Designing a minibinder against a DUF192 domain-containing protein

The target is a DUF192 domain-containing protein from Aquimonas.

Target sequence: MSVFRYRNGSVHCARRGLLLARAAQPQGFAARARGLLGRSRLDPQEALWFDRCSAVHMFGMRMSIDLVFLRAGEVIRLCEDLRPYRFRACAGADASLELAAHQIQALGLRLGDQLEFREHENLQ

Starting binder sequence: DEEELNMFNKKRNPRLAAAARDAKRVLREQGFDGDELGPAMRKIQRKYGLSLMQISAVIQHAAAALQ

Structure prediction before any mutation:
């Protein structure tokens, strides 16, 4: 049984439609602190969305990622191929989105794009 | 977050509280994009004998306190 909780959903772009079909928001301090630790791979359709986040660290990560910073859903910083043990921050950001490496290019994401997390209802 | 408050409570977890204070100092001094952040956080991890999960939690806690 996992002690980590996630809100599952998808990421949509106003310009491009559905971007990431298997997105999740880690809930609570422990799930957010774990992030992608222990993963050696992230599927192109997977993403982690972190609300109330303006800084990201890669300490202990086993893979590179692409990182997007958002303010009110707007893409305000794009960080491609962020390597393990690096840190990135974005003043003014209120959320971050972690993607598989190279997904910024593959999805055609641009500064100014409007992104939205759409939560799926979970049947308990 | 009650979990975070308990984890960094000085009386319950003095080692994690001290590590968080050191991490906050490093972040204030160097900023989040500083070239020396990785080495500095590794030094904190070693100083306090922290697991990967613990140092990740320490950095997250310290970063949130400075926002």
């Amino acid at each position: 049984m996992s002690v980590f909780r996630y809100r599952n959903g998808s990421v949509h772009c106003a310009r491009r439609g559905l971007l990431l079909a298997r997105a999740a928001q880690p809930q609570g301090f422990a799930a957010r602190a774990r992030g992608l630790l222990g993963r050696s791979r992230l599927d192109p359709q997977e993403a982690l969305w972190f609300d109330r986040c303006s800084a990201v660290h890669m300490f202990g990560m086993r893979m590179s990622i692409d990182l997007v910073f958002l303010r009110a859903g707007e893409v305000i910083r794009l960080c491609e191929d962020l390597r393990p043990y690096r840190f990135r921050a974005c003043a003014g950001a209120d959320a971050s989105l972690e993607l598989a490496a190279h997904q910024i290019q593959a999805l055609g994401l641009r500064l100014g794009d409007q992104l939205e997390f759409r939560e799926h209802e979970n049947l308990q | 977050d009650e979990e975070e408050l308990n984890m960094f409570n000085k009386k319950r977890n003095p080692r994690l509280a001290a590590a968080a204070r050191d991490a906050k100092r490093v972040l204030r001094e160097q900023g989040f994009d500083g070239d020396e952040l990785g080495p500095a956080m590794r030094k904190i991890q070693r100083k306090y004998g922290l697991s990967l999960m613990q140092i990740s939690a320490v950095i997250q806690h310290a970063a949130a306190a400075l926002q």

All structures and binding effects described here are computed, and none has been measured.

1. In the binder's third helix, L37 rests on target F87 and R42 on target F59. What happens with L37E and R42Q together? Prediction: the modelled interface deteriorates, so the starting sequence remains the working design, the one that receives the next edits. Q42 still meets target F59, but E37 only grazes target Y85 and R86, and binder I59 loses target F87. Replacing leucine with a charge beside an aromatic ring may be the cost, though either edit could contribute.

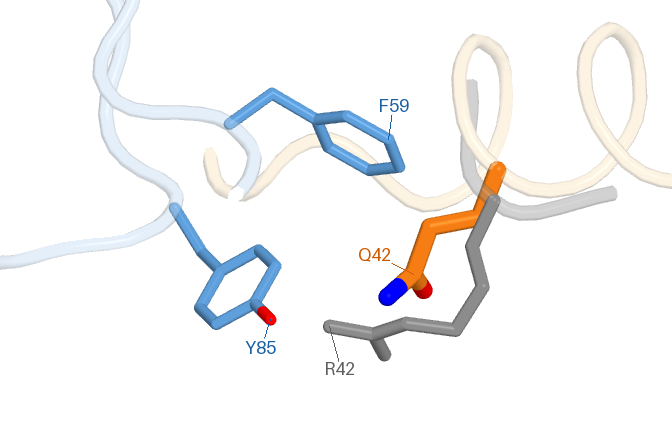
R42Q with target F59 and Y85, showing the old side chain in gray, the new one in orange and target residues in blue. In every panel, a dashed line is a polar contact in that particular model; the text follows the consensus of the predictions, so the two can differ.

2. Binder M41, in the third helix, lies against target F59 and F87, while Q67, at the C-terminus, hydrogen-bonds to target S54. How do M41L and Q67W fare? Prediction: this design ranks lower and is set aside. L41 keeps both phenylalanines, and W67 trades the hydrogen bond for packing on target A55 and A89. Binder Q45 loses target F59. The new nonpolar contact apparently fails to make up for the losses.

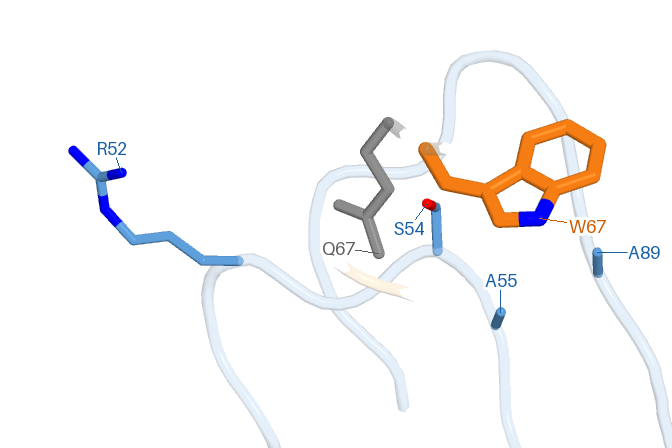
Q67W with target R52, S54, A55 and A89.

3. Binder I59, in the fourth helix, sits against target H57, F59 and F87. What does I59D do? Prediction: it is severely damaging, and the binder cannot be placed on the target with confidence. Aspartate is short and charged, so it probably gives up favorable hydration without replacing isoleucine's packing among the rings. I59 stays.

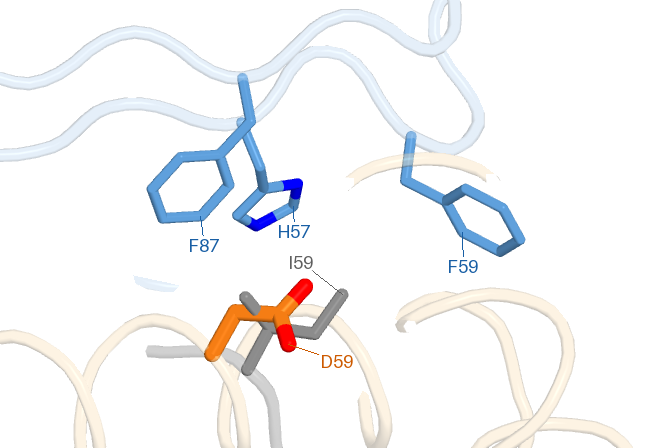
I59D with target H57, F59 and F87.

4. Earlier in that helix, binder M53 touches the target's helical residues A30, A33 and R34. Does M53L change anything? Prediction: the modelled interface improves, and this becomes the working design. L53 keeps target A33 and R34 but lets go of A30. Binder L52 now reaches target L37 and F59, and binder E3 meets target F29, although binder Q45 loses target F59. The more compact leucine may let its neighbors settle closer.

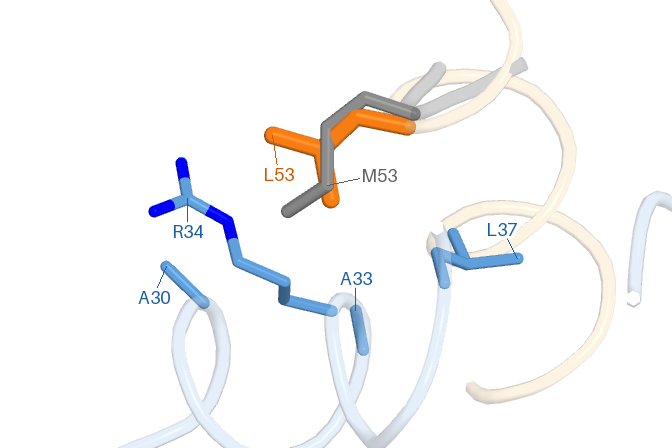
M53L with target A30, A33, R34 and L37.

5. Binder M7, in the first helix, contacts target F29, and the binder's loop residue D33 currently forms a salt bridge with target R88. What follows from M7L and D33Y? Prediction: the pair is expected to reduce affinity and is dropped. L7 still touches target F29, whereas Y33 merely brushes target R77 and A89. Losing a charge pair for so little packing is a plausible cause, but the edits are not separated here.

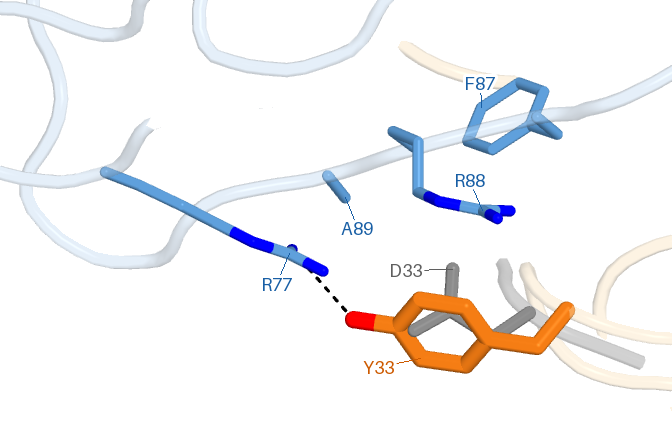
D33Y with target R77, F87, R88 and A89.

6. Binder M41 covers target F59 and F87, and binder A57, in the fourth helix, touches target F29. What about M41L with A57Y? Prediction: the design ranks far lower, with no reliable bound arrangement, and neither edit is kept. Since design 2 holds together with L41, suspicion falls on the tyrosine, which may not fit where alanine meets the target's ring. That remains an inference.

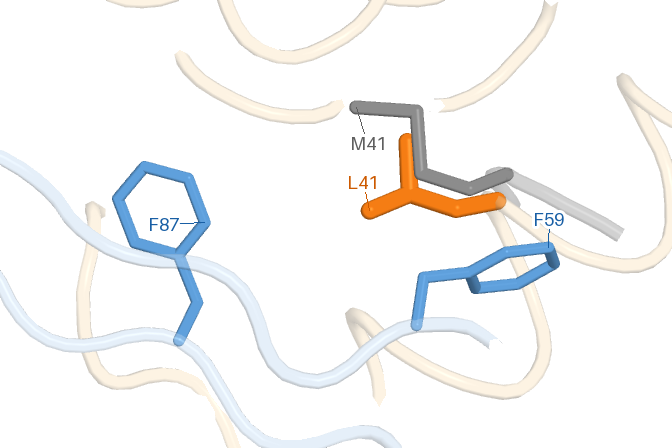
M41L with target F59 and F87.

7. Binder L37 leans on target F87. What does L37D do by itself? Prediction: the binder is predicted to bind more weakly, so leucine stays. D37 still touches target F87, binder Q45 regains target F59, and binder D33 gains a salt bridge with target R77 and a hydrogen bond to the backbone of target A89. Added contacts need not mean a better design: a carboxylate is probably a poorer partner than leucine for the ring.

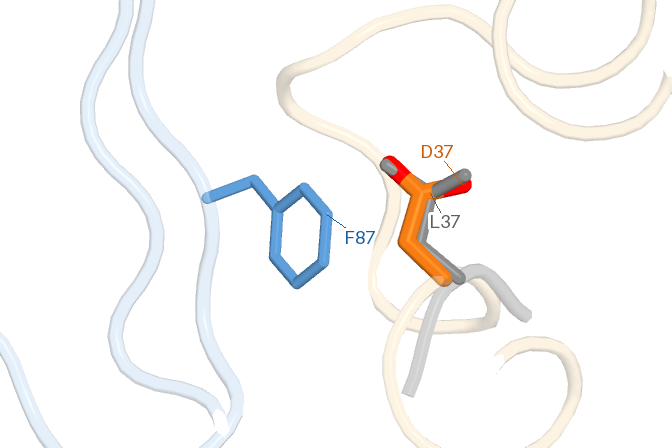
L37D with target F87.

8. Binder A63, late in the fourth helix, only skims target A55, while binder M41 meets target F59 and F87. How does M41L combine with A63V? Prediction: the modelled interface deteriorates, and the working design is unchanged. V63 reaches target F87, but L41 loses it. Binder L52 comes away from target L37 and F59, and binder S56 loses a hydrogen bond to target H57. The helix may be sitting less snugly.

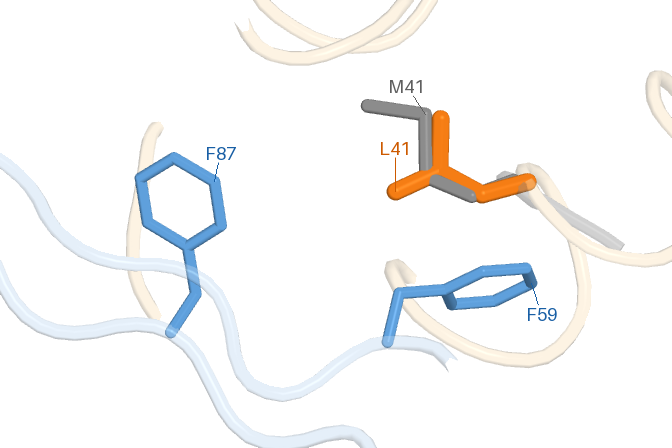
M41L with target F59 and F87.

9. And what of A63V alone, replacing the alanine that skims target A55? Prediction: this also ranks lower and is not carried forward. V63 makes hardly any contact with target A55, and binder L52 loses target F59. Valine branches close to the backbone and is less suited to helices than alanine, so it may bring strain without useful reach. This edit could account for some of the loss in design 8.

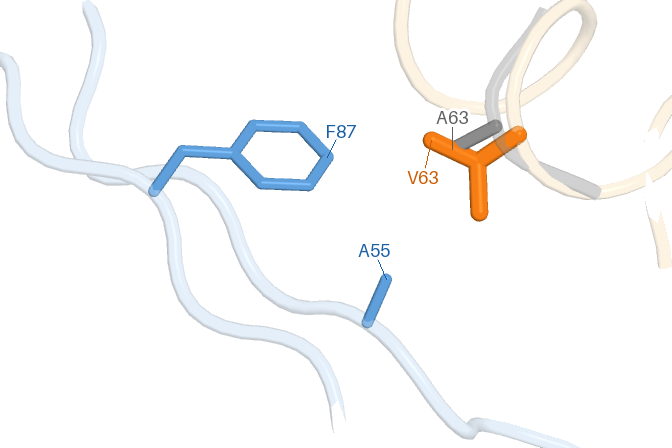
A63V with target A55 and F87.

10. Binder L37 contacts target F87, and binder I59 contacts target H57, F59 and F87. What is the effect of L37F with I59E? Prediction: the pair is expected to reduce affinity sharply and is discarded. F37 keeps target F87. E59 touches and hydrogen-bonds to target H57 but loses both phenylalanines, while binder E3 and L52 also shed contacts. Together with design 3, this suggests that an acid at binder position 59 is costly even with a polar partner, although L37F is never tested alone.

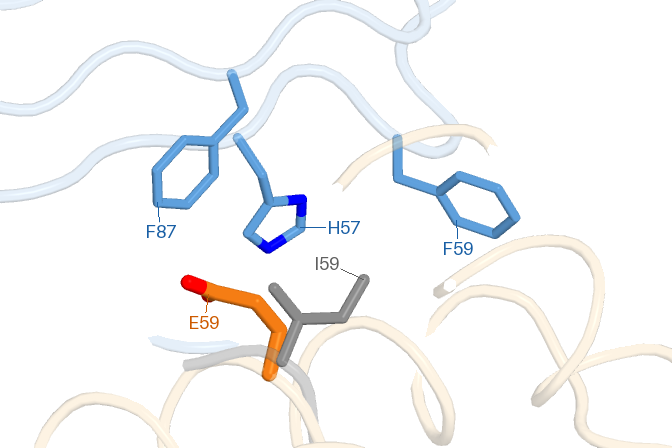
I59E with target H57, F59 and F87.

11. Binder L52, near the start of the fourth helix, rests on target L37, F59 and G60. How does L52P fare? Prediction: it is damaging, and leucine is retained. P52 keeps only a faint touch on target L37, and binder E3 stops packing against target F29 and A30. Proline's ring folds back onto its own backbone, so it probably cannot span the surface that leucine covers.

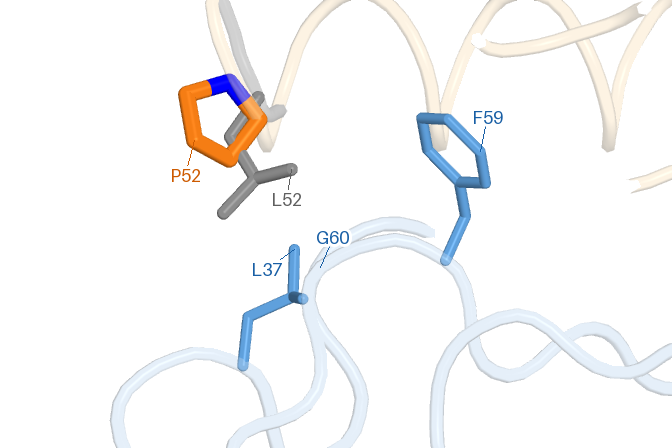
L52P with target L37, F59 and G60.

12. Binder A63 still has just its light contact with target A55. What does A63F do? Prediction: the binder is predicted to bind more tightly, and F63 joins the working design. The ring lies across the target's strand residues A55, V56, H57 and F87. Elsewhere, binder D33 packs against target R88, binder Q45 meets target F59, and binder Q60 hydrogen-bonds to the backbone of target F29. Phenylalanine seems to bridge a gap that alanine and valine are too short to fill.

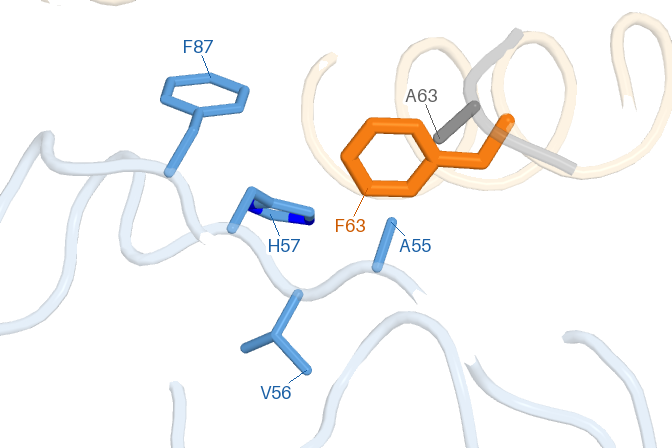
A63F with target A55, V56, H57 and F87.

13. With binder F63 spread over target A55, V56, H57 and F87, what happens on making F63L? Prediction: it is tolerated, ranking about the same, and the working design keeps F63. L63 holds target A55 and H57 only, while binder Q67 gains packing on target S54. Nonpolar reach therefore appears to matter more here than aromaticity.

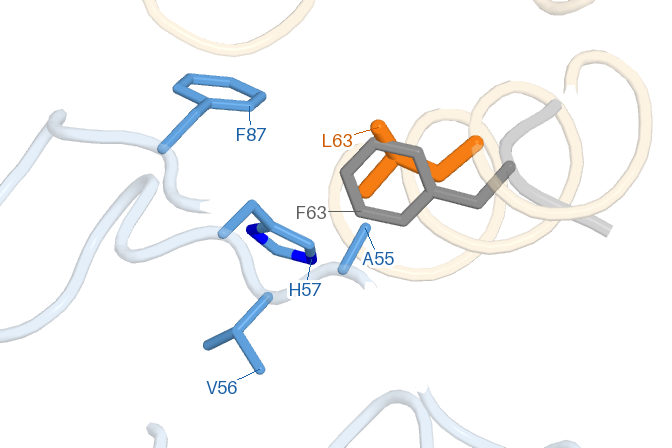
F63L with target A55, V56, H57 and F87.

14. Binder M7 touches target F29. Binder Q60, in the fourth helix, packs against target F29, R32 and A33 and hydrogen-bonds to the backbone of F29 and A33. What do M7L and Q60T do together? Prediction: the design ranks higher, and both edits are carried forward. L7 keeps target F29, and T60 stays against target F29 and A33 without those hydrogen bonds. Binder R42 gains target Y85, while binder L53 loses target A33. These contacts do not readily explain the gain, and neither edit can be credited alone.

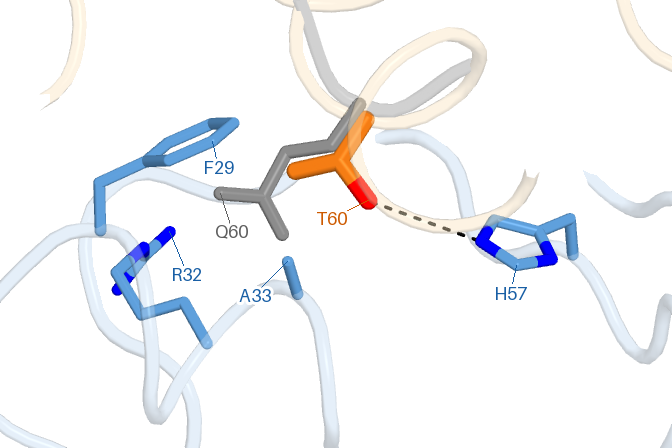
Q60T with target F29, R32, A33 and H57.

15. Binder E4, in the first helix, lies against target F29, and binder F63 covers target A55, V56, H57 and F87. How do E4L and F63L fare? Prediction: the modelled interface deteriorates, so both are left behind. L4 touches target F29 and A30, and L63 again holds only target A55 and H57. Binder D1 and E3 lose their hydrogen bonds to the backbone of target F29, and E3 stops packing on target A30. As F63L is neutral in design 13, E4L is the likelier cause, perhaps by shifting the binder's N-terminus.

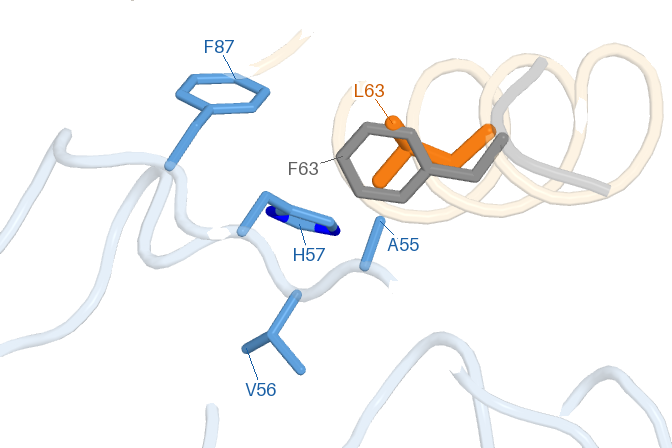
F63L with target A55, V56, H57 and F87.

16. Binder E3, in the first helix, hydrogen-bonds to the backbone of target F29 and A30 and packs on A30. Binder I55, in the fourth, touches target F59. What comes of E3W with I55M? Prediction: the pair is expected to enhance affinity and enters the working design. W3 gives up the hydrogen bonds and lies against target F29 and A30, while M55 keeps target F59. Binder D1 gains packing on target F29 and binder D33 on target A89, though binder L7 loses target F29. The broad indole may suit this nonpolar patch, but methionine could share the credit.

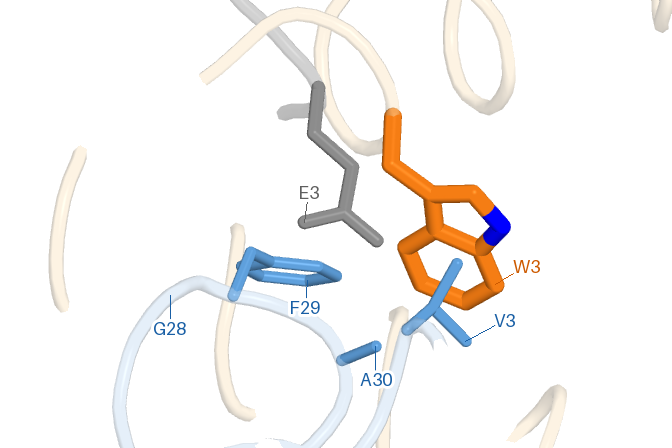
E3W with target V3, G28, F29 and A30.

17. Binder E4 contacts target F29, and binder I59 sits among target H57, F59 and F87. What do E4D and I59E do? Prediction: they are strongly damaging and are not kept. The shorter D4 scarcely reaches target F29. E59 keeps isoleucine's partners, and binder Q67 gains hydrogen bonds to the target backbone, but binder S56 loses its bond to target H57. Touching the same residues is evidently not enough, and a charge among these rings is the likely problem, though E4D may add to it.

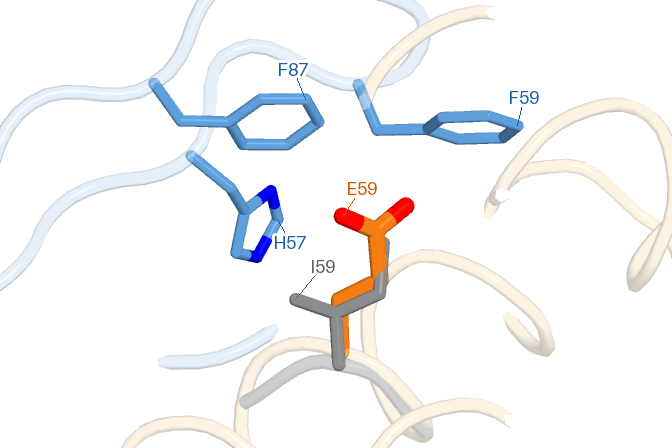
I59E with target H57, F59 and F87.

The best design overall is design 16, which carries E3W, M7L, M53L, I55M, Q60T and A63F. It ranks far higher than the start, and its interface is predicted with confidence.

Final binder sequence: DEWELNLFNKKRNPRLAAAARDAKRVLREQGFDGDELGPAMRKIQRKYGLSLLQMSAVITHAFAALQ

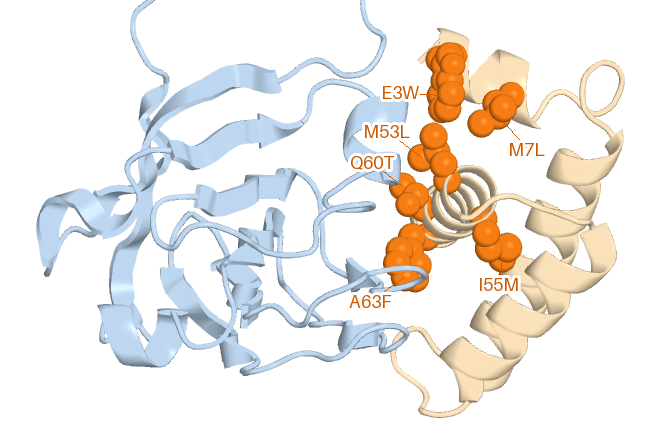
The whole final complex, with the target in pale blue, the binder in pale orange and side chains that differ from the start as orange spheres.

What does this target want from a binder? The predictions favor nonpolar cover for two aromatic patches. The first, formed by target H57, F59 and F87, is met by binder L37, M41, L52, M55, I59 and F63. Here the models favor leucine at 37 and 52, isoleucine at 59, and a long nonpolar side chain at 63, either phenylalanine or leucine. Methionine is the safer choice at 41, although leucine is only tried there alongside other edits.

The second patch, around target F29, is met by binder D1, W3, E4, F8, A57, T60 and H61, with binder L53 nearby on target R34. The predictions favor leucine over methionine at 53 and, on the evidence of paired edits only, tryptophan at 3, glutamate at 4, a small residue at 57 and threonine at 60. Polar contacts complete the modelled interface: binder S56 and T60 hydrogen-bond to target H57, and binder D35 pairs with target R86.

Above all, the predictions argue against an acid at binder position 59. They also disfavor an acid at 37, proline at 52, valine at 63 and, less certainly, tyrosine at 33 or 57.